# Nanobody designs against 7,8-dihydroneopterin aldolase

The target is 7,8-dihydroneopterin aldolase from Nocardioides zeae.

Target sequence: MTDELAVRGIECWAHHGVFPDERREGQRFVVDLVLGLDTAPAAASDDLHDTVDYGSLTMAVKAAVESDPVDLVETVVQRIADVVLLERRVEWVRVTLHKPDAPIPTTFTDVALTIERKRGPR

Starting nanobody, numbered sequentially along the chain: QVQLVESGGGLVQSGDSLRLSCTASGRTDLIVAMGWYRQAPGKRRELVADIVMGGSTDYADSVKGRFTISRDNTKDTVYLQMNSLKPEDTAVYYCNAKTAPGLREYWGKGTQVTVSS

Structure prediction before any mutation:
Amino acid sequence: MTDELAVRGIECWAHHGVFPDERREGQRFVVDLVLGLDTAPAAASDDLHDTVDYGSLTMAVKAAVESDPVDLVETVVQRIADVVLLERRVEWVRVTLHKPDAPIPTTFTDVALTIERKRGPR
Amino acid sequence: QVQLVESGGGLVQSGDSLRLSCTASGRTDLIVAMGWYRQAPGKRRELVADIVMGGSTDYADSVKGRFTISRDNTKDTVYLQMNSLKPEDTAVYYCNAKTAPGLREYWGKGTQVTVSS
């Protein structure tokens, strides 16, 4: 059993997609993270060094999303998970990537991909 | 896109301490981890310590309890405090940074640390 830390609504502007307009113009992406971790050490010590610096983590995720356009949202979510799992305290991560302005010729609210990845053996 | 400059190396005696510094420049907003590696003559480059953007640290078994990695508030500079130095710690110490996306690595030119008996 692990505790969960969530960071929701990370707003990014990025150029991922297969269509030329997506690559040229970019669009909004939104990231939600849920981190599986053990909070007991930080609760005992009240020491920032015993927990995840979610502020710095958020900025690293934003940078990863906004760099080096790729074709598929599957590639982007895996990239996000890889960055988050550099943090050894994180046992697993659930990543949701929202692409609400995807160029689909109909009215819709959102396109979202959710993945879950756990720390593998080193 | 990222340049790393090490400083603080030198010649010291066994049991002494040294503090290494590494300052990053360029696209430092993309850095997700920084660390120190070392390479002795004829040996492979090995991890000494690293620190990730979320604050987690890792150390080689041979330096645990003696070396401490830290970074400043700007997160552009990392330090390696090396206490109780041994002749076996003699090596060129290299700063490393990993960047998003893809965890691309950048390396400094290295700084020599020599520990005499």
């Amino acid at each position: 059993m692990t505790d969960e830390l969530a960071v929701r609504g990370i707003e990014c502007w990025a150029h991922h997609g297969v269509f030329p307009d997506e690559r040229r113009e970019g669009q909004r992406f939104v990231v939600d993270l849920v981190l599986g971790l053990d909070t007991a050490p930080a609760a005992a010590s009240d020491d920032l060094h015993d927990t995840v610096d979610y502020g710095s983590l958020t900025m690293a995720v934003k940078a990863a999303v906004e760099s080096d356009p790729v074709d598929l949202v599957e590639t982007v979510v895996q990239r996000i998970a890889d960055v988050v799992l550099l943090e050894r305290r994180v046992e697993w991560v659930r990543v949701t990537l929202h692409k609400p302005d995807a160029p689909i010729p109909t009215t819709f609210t959102d396109v979202a991909l959710t993945i879950e990845r756990k720390r593998g053996p080193r | 896109q990222v340049q790393l400059v090490e400083s603080g190396g030198g010649l010291v005696q066994s049991g002494d301490s040294l503090r290494l510094s590494c300052t990053a420049s360029g696209r430092t907003d993309l850095i997700v981890a920084m660390g120190w590696y070392r390479q002795a003559p004829g040996k492979r480059r090995e991890l000494v310590a690293d620190i990730v953007m979320g604050g987690s640290t890792d150390y080689a078994d041979s330096v645990k309890g003696r070396f401490t990695i830290s970074r400043d508030n700007t997160k552009d500079t990392v330090y390696l405090q090396m206490n109780s130095l041994k002749p076996e710690d003699t090596a060129v110490y290299y700063c490393n940074a990993k960047t998003a996306p893809g965890l691309r690595e950048y390396w400094g030119k290295g700084t020599q640390v020599t520990v005499s008996s």

All structures here are models, and every effect on binding is a prediction that no experiment has tested.

Design 1. G54A, in CDR2, ranks about level with the starting nanobody. Alanine keeps the glycine's main-chain hydrogen bond to the backbone of target D53 and adds contact with target L57 and E87. However, binder G55 loses its hydrogen bond to target E87, and binder K75 its salt bridge to target D53. The gains and losses may cancel, and the starting sequence remains the current lead.

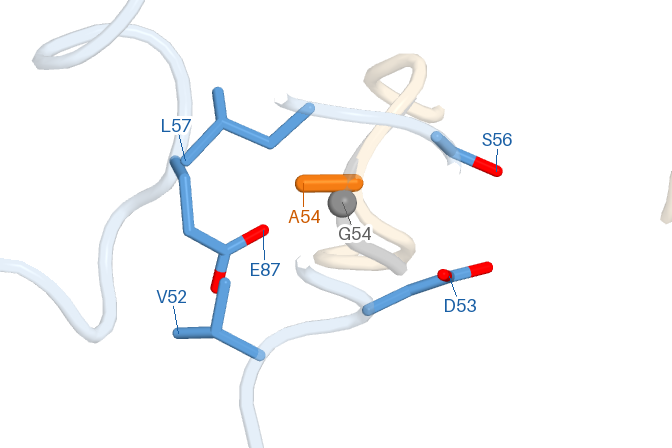
G54A with the old side chain in gray, the new one in orange, and target V52, D53, S56, L57 and E87 in blue. Here and below, any dashes link polar atoms that lie close in one sampled model; only those that persist from model to model count as bonds in the text.

Design 2. With M53V, also in CDR2, predicted affinity rises sharply. Methionine only grazes target D53, S56, L57 and A60, whereas valine settles against S56 and A60 on the target helix. Binder V32 also reaches target V83, although binder G54 loses a hydrogen bond to target E87. A compact, beta-branched side chain probably fits this surface better than a long, flexible one. This design becomes the current lead.

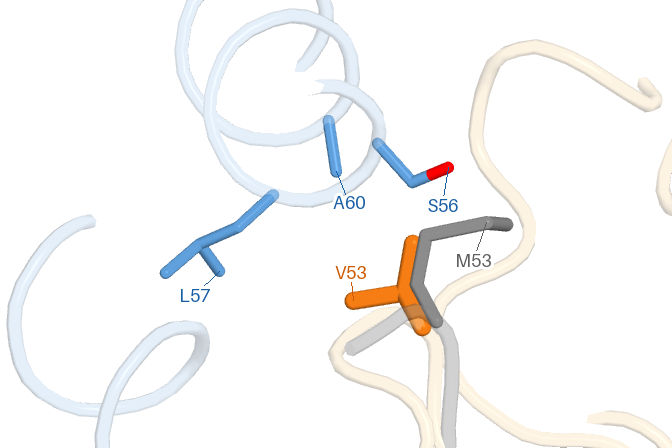
M53V beside target S56, L57 and A60.

Design 3. G55T scores far below the current lead. The backbone of this CDR2 glycine hydrogen-bonds to target E87, while threonine lies against target D53 instead, and the nanobody shifts. New contacts form with target A60, A63 and S67, but binder L30, V32 and V52 part from target A63, V83 and E87, respectively. The turn may need a backbone conformation that glycine adopts easily and threonine does not.

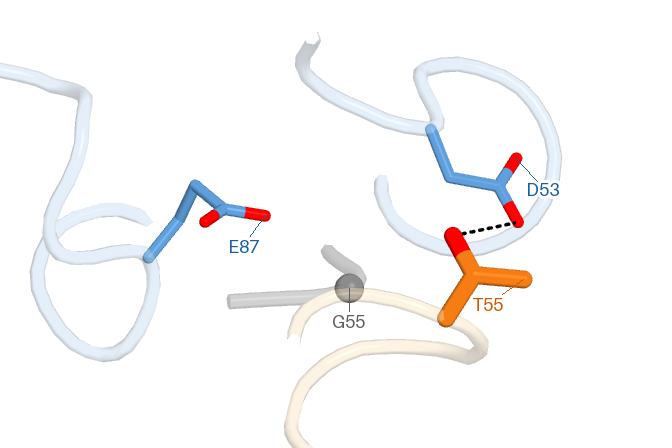
G55T with target D53 and E87.

Design 4. Predicted affinity falls steeply with G54S. Serine hydrogen-bonds to target E87, but the backbone pairing with target D53 is gone and the binder moves. Binder L30, V32 and V52 lose the same contacts as in the previous design, while binder L103 gains target D82. Satisfying the hydroxyl may pull CDR2 out of its preferred position.

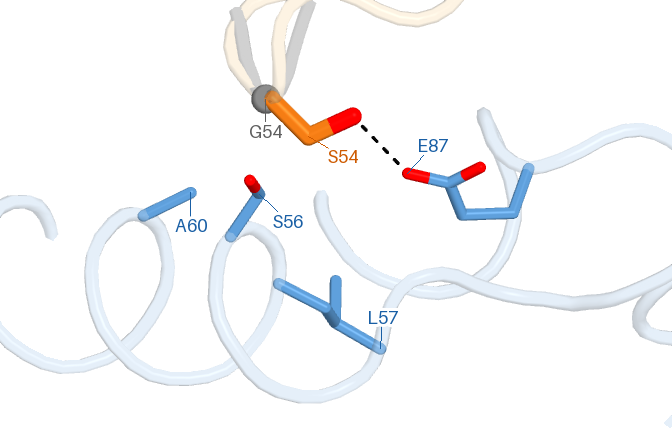
G54S near target S56, L57, A60 and E87, with the old binder superimposed on the new pose.

Design 5. G54K ranks far lower than the current lead. The variant cannot be placed reliably on the target, so there are no new contacts to compare with the glycine's backbone bond to target D53. A long, charged side chain may not fit here, though that is only an inference.

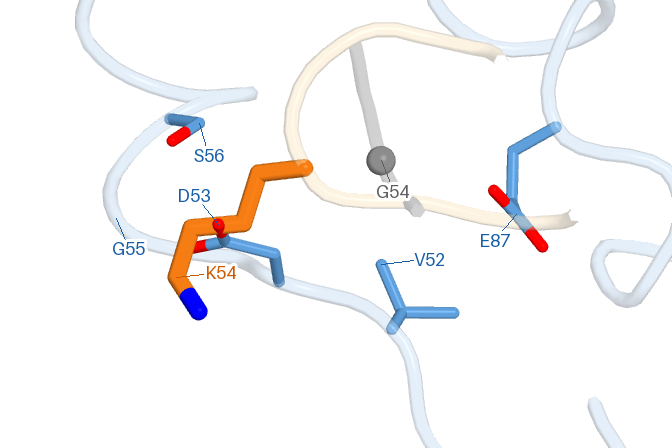
The G54K variant laid onto the earlier design's pose, with target V52, D53, G55, S56 and E87.

Design 6. G54A, now alongside V53, scores above the current lead. Alanine preserves the backbone pairing with target D53, rests against target L57 and E87, and adds a hydrogen bond from its backbone to target R89. The bonds from binder G55 to target E87 and from binder S56 to target R89 are lost. The same mutation makes no clear difference next to M53, so valine may seat the loop in a way that makes the methyl group useful. The current lead now carries M53V and G54A.

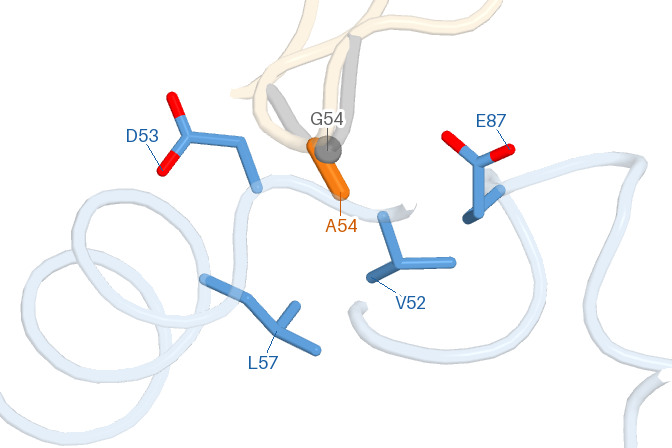
G54A with target V52, D53, L57 and E87.

Design 7. V32I, in CDR1, brings a large fall in predicted affinity. Isoleucine touches target V83 and L86 just as valine does, so the contacts do not explain the result. One possibility is that this hydrophobic patch leaves no room for an extra carbon.

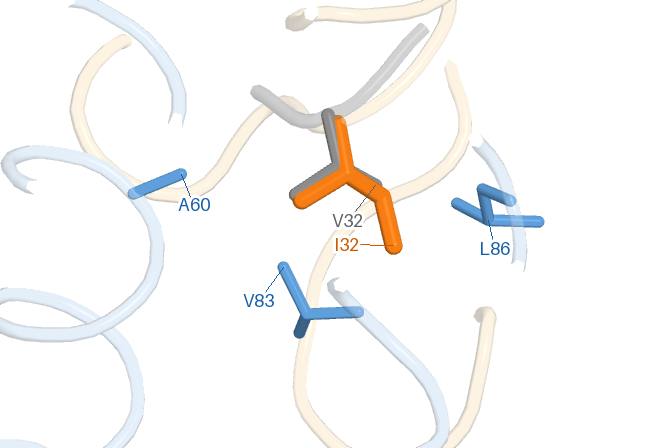
V32I facing target A60, V83 and L86.

Design 8. The CDR3 mutation P101T ranks higher. Proline lies against target D68 and R79, and threonine keeps both, extends to target A64 and S67, and hydrogen-bonds to D68. In CDR1, binder R27 gains a hydrogen bond to target S67, which binder L30 now touches too. In the framework, K75 gains a hydrogen bond to target S56 and R71 loses a salt bridge to target D53. A hydroxyl and a less constrained backbone plausibly suit this polar loop of the target. P101T joins M53V and G54A in the current lead.

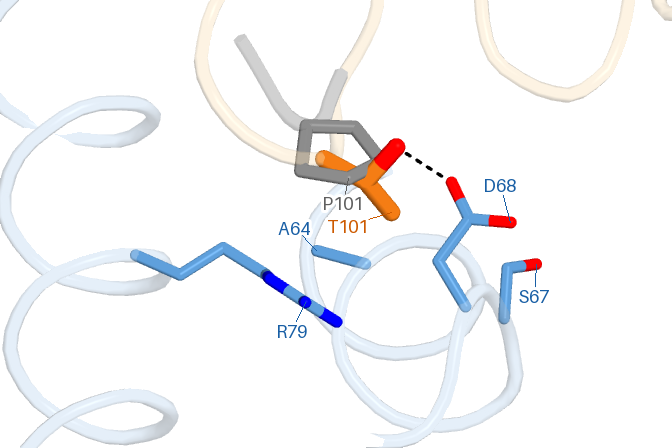
P101T among target A64, S67, D68 and R79.

Design 9. T57D leaves predicted affinity essentially unchanged. This CDR2 threonine only brushes target R88, and aspartate makes equally faint contact with target H49. Binder A54 loses its backbone bond to target R89 at no evident cost. The position seems too peripheral for the added charge to matter, and the mutation is not carried forward.

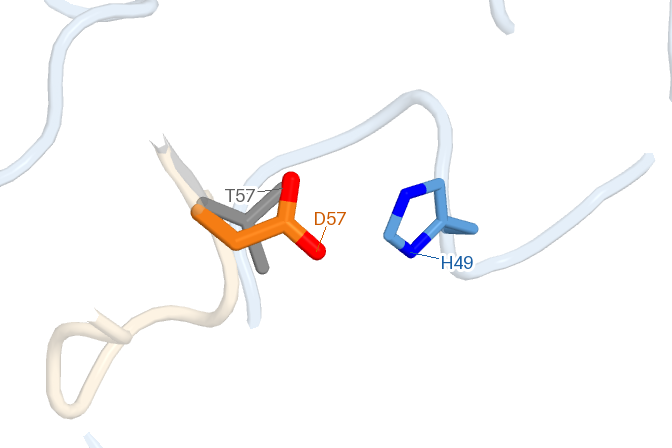
T57D and target H49.

Design 10. V32T scores far below the current lead. Threonine has nearly the shape of valine and still meets target V83 and L86, but it places a hydroxyl on a nonpolar patch. Binder R27 and L30 both lose target S67, and binder T101 loses target A64, although the salt bridge from binder R71 to target D53 returns. Together with V32I, this suggests that the site is sensitive to both size and polarity.

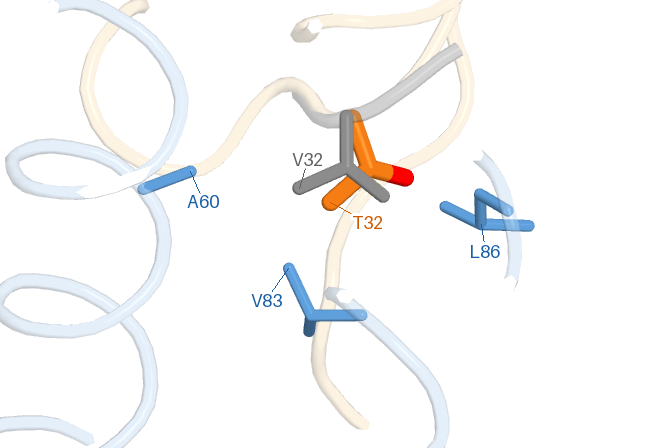
V32T facing target A60, V83 and L86.

Design 11. Predicted affinity falls with L30F in CDR1. Phenylalanine retains the leucine's contacts with target A63 and S67, but binder R27 no longer hydrogen-bonds to S67 and binder V32 separates from target V83. The larger ring probably displaces its neighbors in the loop while finding no new partner of its own.

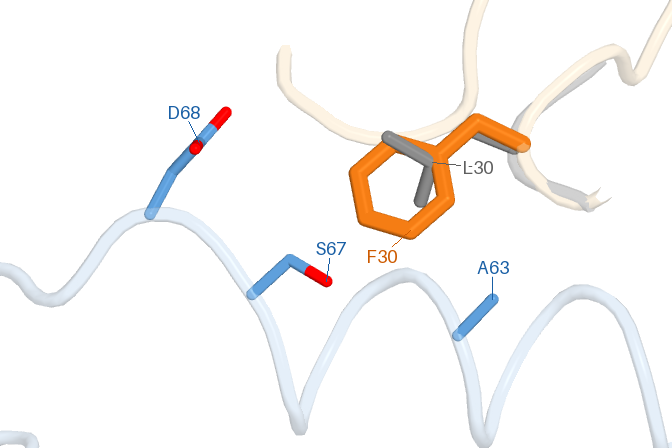
L30F next to target A63, S67 and D68.

Design 12. V53I ranks on a par with the current lead. Isoleucine sits against target S56 and A60 as valine does. Both are hydrophobic and beta-branched, and the extra carbon appears to be tolerated without adding anything. The current lead keeps valine.

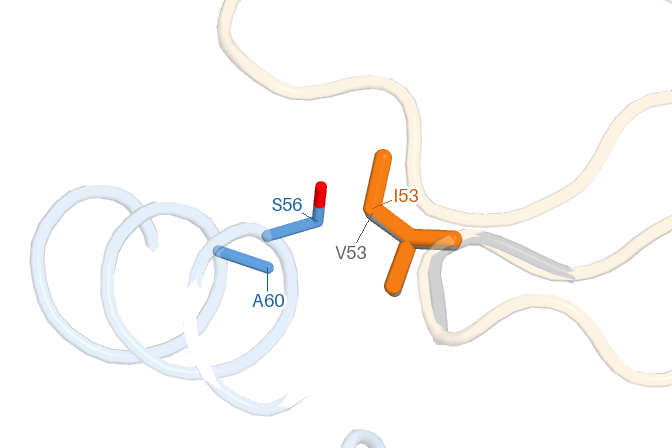
V53I beside target S56 and A60.

Design 13. G102T, in CDR3, ranks lower. Glycine makes only glancing contact with target R79, and threonine finds no lasting partner on the target. Its neighbor, binder L103, loses contact with target D82. The cost is probably indirect, with a branched residue restricting the bend that positions the leucine.

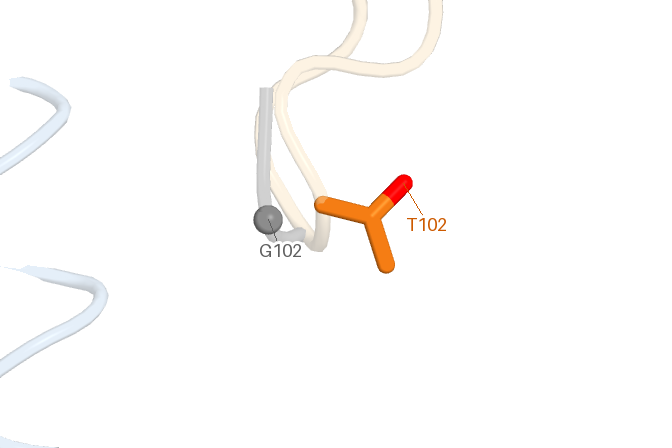
G102T, with no target residue near enough to be shown.

Design 14. The CDR2 mutation S56T scores below the current lead. Threonine reproduces the serine's backbone bond to target E87 and its side-chain hydrogen bonds to target E87 and R89. Binder A54 loses its backbone bond to R89, but that also happens without penalty in T57D, so the contacts do not fully account for the drop. The added methyl may crowd this polar network.

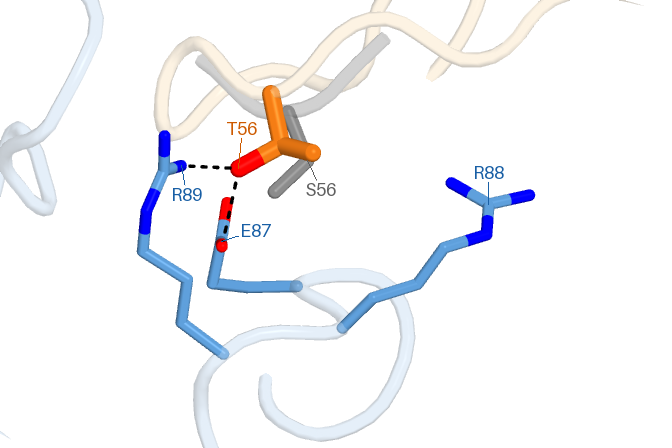
Binder S56T with target E87, R88 and R89.

Design 15. With R27I in CDR1, predicted affinity falls a long way. Arginine hydrogen-bonds to target S67, whereas isoleucine has no polar side-chain group and holds no stable contact. Binder L30 trades target S67 for A60, binder V32 loses target V83, and binder V53 loses target A60, though binder A54 picks up target L57. The long polar side chain may anchor the edge of CDR1 and help keep the hydrophobic contacts aligned.

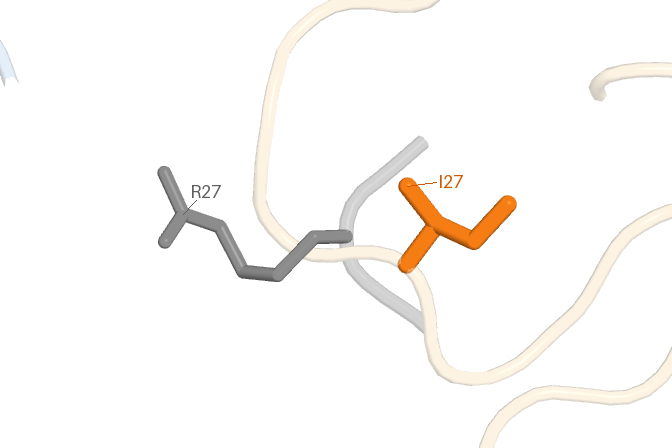
R27I with the old binder superimposed on the new pose and no target residue close enough to draw.

Design 16. L103D, in CDR3, ranks lower than the current lead. Leucine leans on target D82 and L86, while aspartate does not stay in contact with the target. Binder T101 also loses target A64, and binder K75 touches target S56 without its hydrogen bond, although binder R71 regains its salt bridge to target D53. A carboxylate is likely a poor match for both the nonpolar L86 and the like-charged D82 of the target.

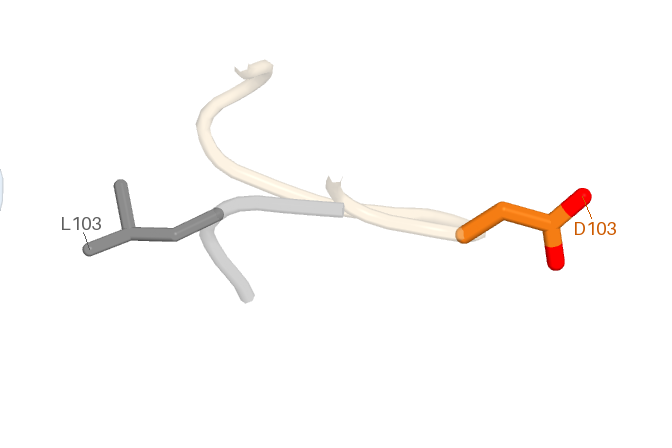
L103D with the old binder laid onto the new pose and no target residue within drawing distance.

Design 17. V53Y scores below the current lead. Valine fits against target S56 and A60, but tyrosine merely skims target D53 and S56. Binder V32 moves from target V83 to A60, and the hydrogen bonds from binder R27 to target S67 and from binder A54 to target R89 disappear. New contacts with target L57 and the backbone of target R88 do not compensate. The ring seems too bulky for a site that accepts valine and isoleucine.

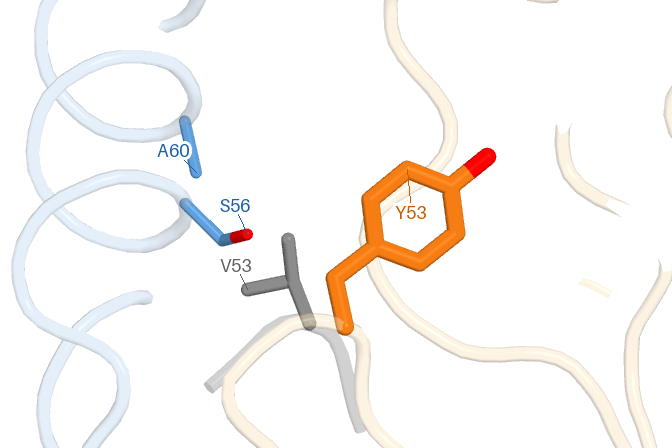
V53Y beside target S56 and A60.

The best overall is design 8, which combines M53V, G54A and P101T. It ranks far higher than the starting nanobody, and its interface is modeled with confidence.

Final sequence: QVQLVESGGGLVQSGDSLRLSCTASGRTDLIVAMGWYRQAPGKRRELVADIVVAGSTDYADSVKGRFTISRDNTKDTVYLQMNSLKPEDTAVYYCNAKTATGLREYWGKGTQVTVSS

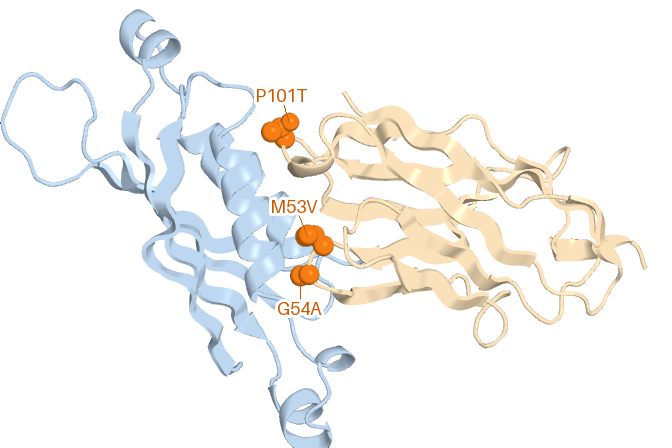
The final complex, with the target in pale blue, the binder in pale orange, and the side chains that differ from the start as orange spheres.

The predictions favor modestly sized aliphatic side chains against the target's helices. Binder position 32, on target V83 and L86, strongly prefers valine to either isoleucine or threonine. Position 53, on target S56 and A60, does best with valine or isoleucine. Leucine is preferred to phenylalanine at binder position 30, next to target A63 and S67, and to aspartate at 103, next to target D82 and L86.

Toward the target's loops, the models favor small residues and well-placed polar groups. In CDR2, that means alanine at 54 alongside V53, preserving the backbone bond to target D53, then glycine at 55 and serine at 56 to meet target E87 and R89. On the other side, it means binder R27 for target S67, binder T101 for target D68, and glycine at 102. The final model also has salt bridges from binder D50 and D58 to target R88, from binder D58 to target R122, and from binder K75 to target D53, though no mutation tests them directly.

The predictions disfavor aromatic bulk at binder positions 30 and 53, methionine at 53, serine or lysine at 54, threonine at 55, 56 or 102, and isoleucine in place of R27.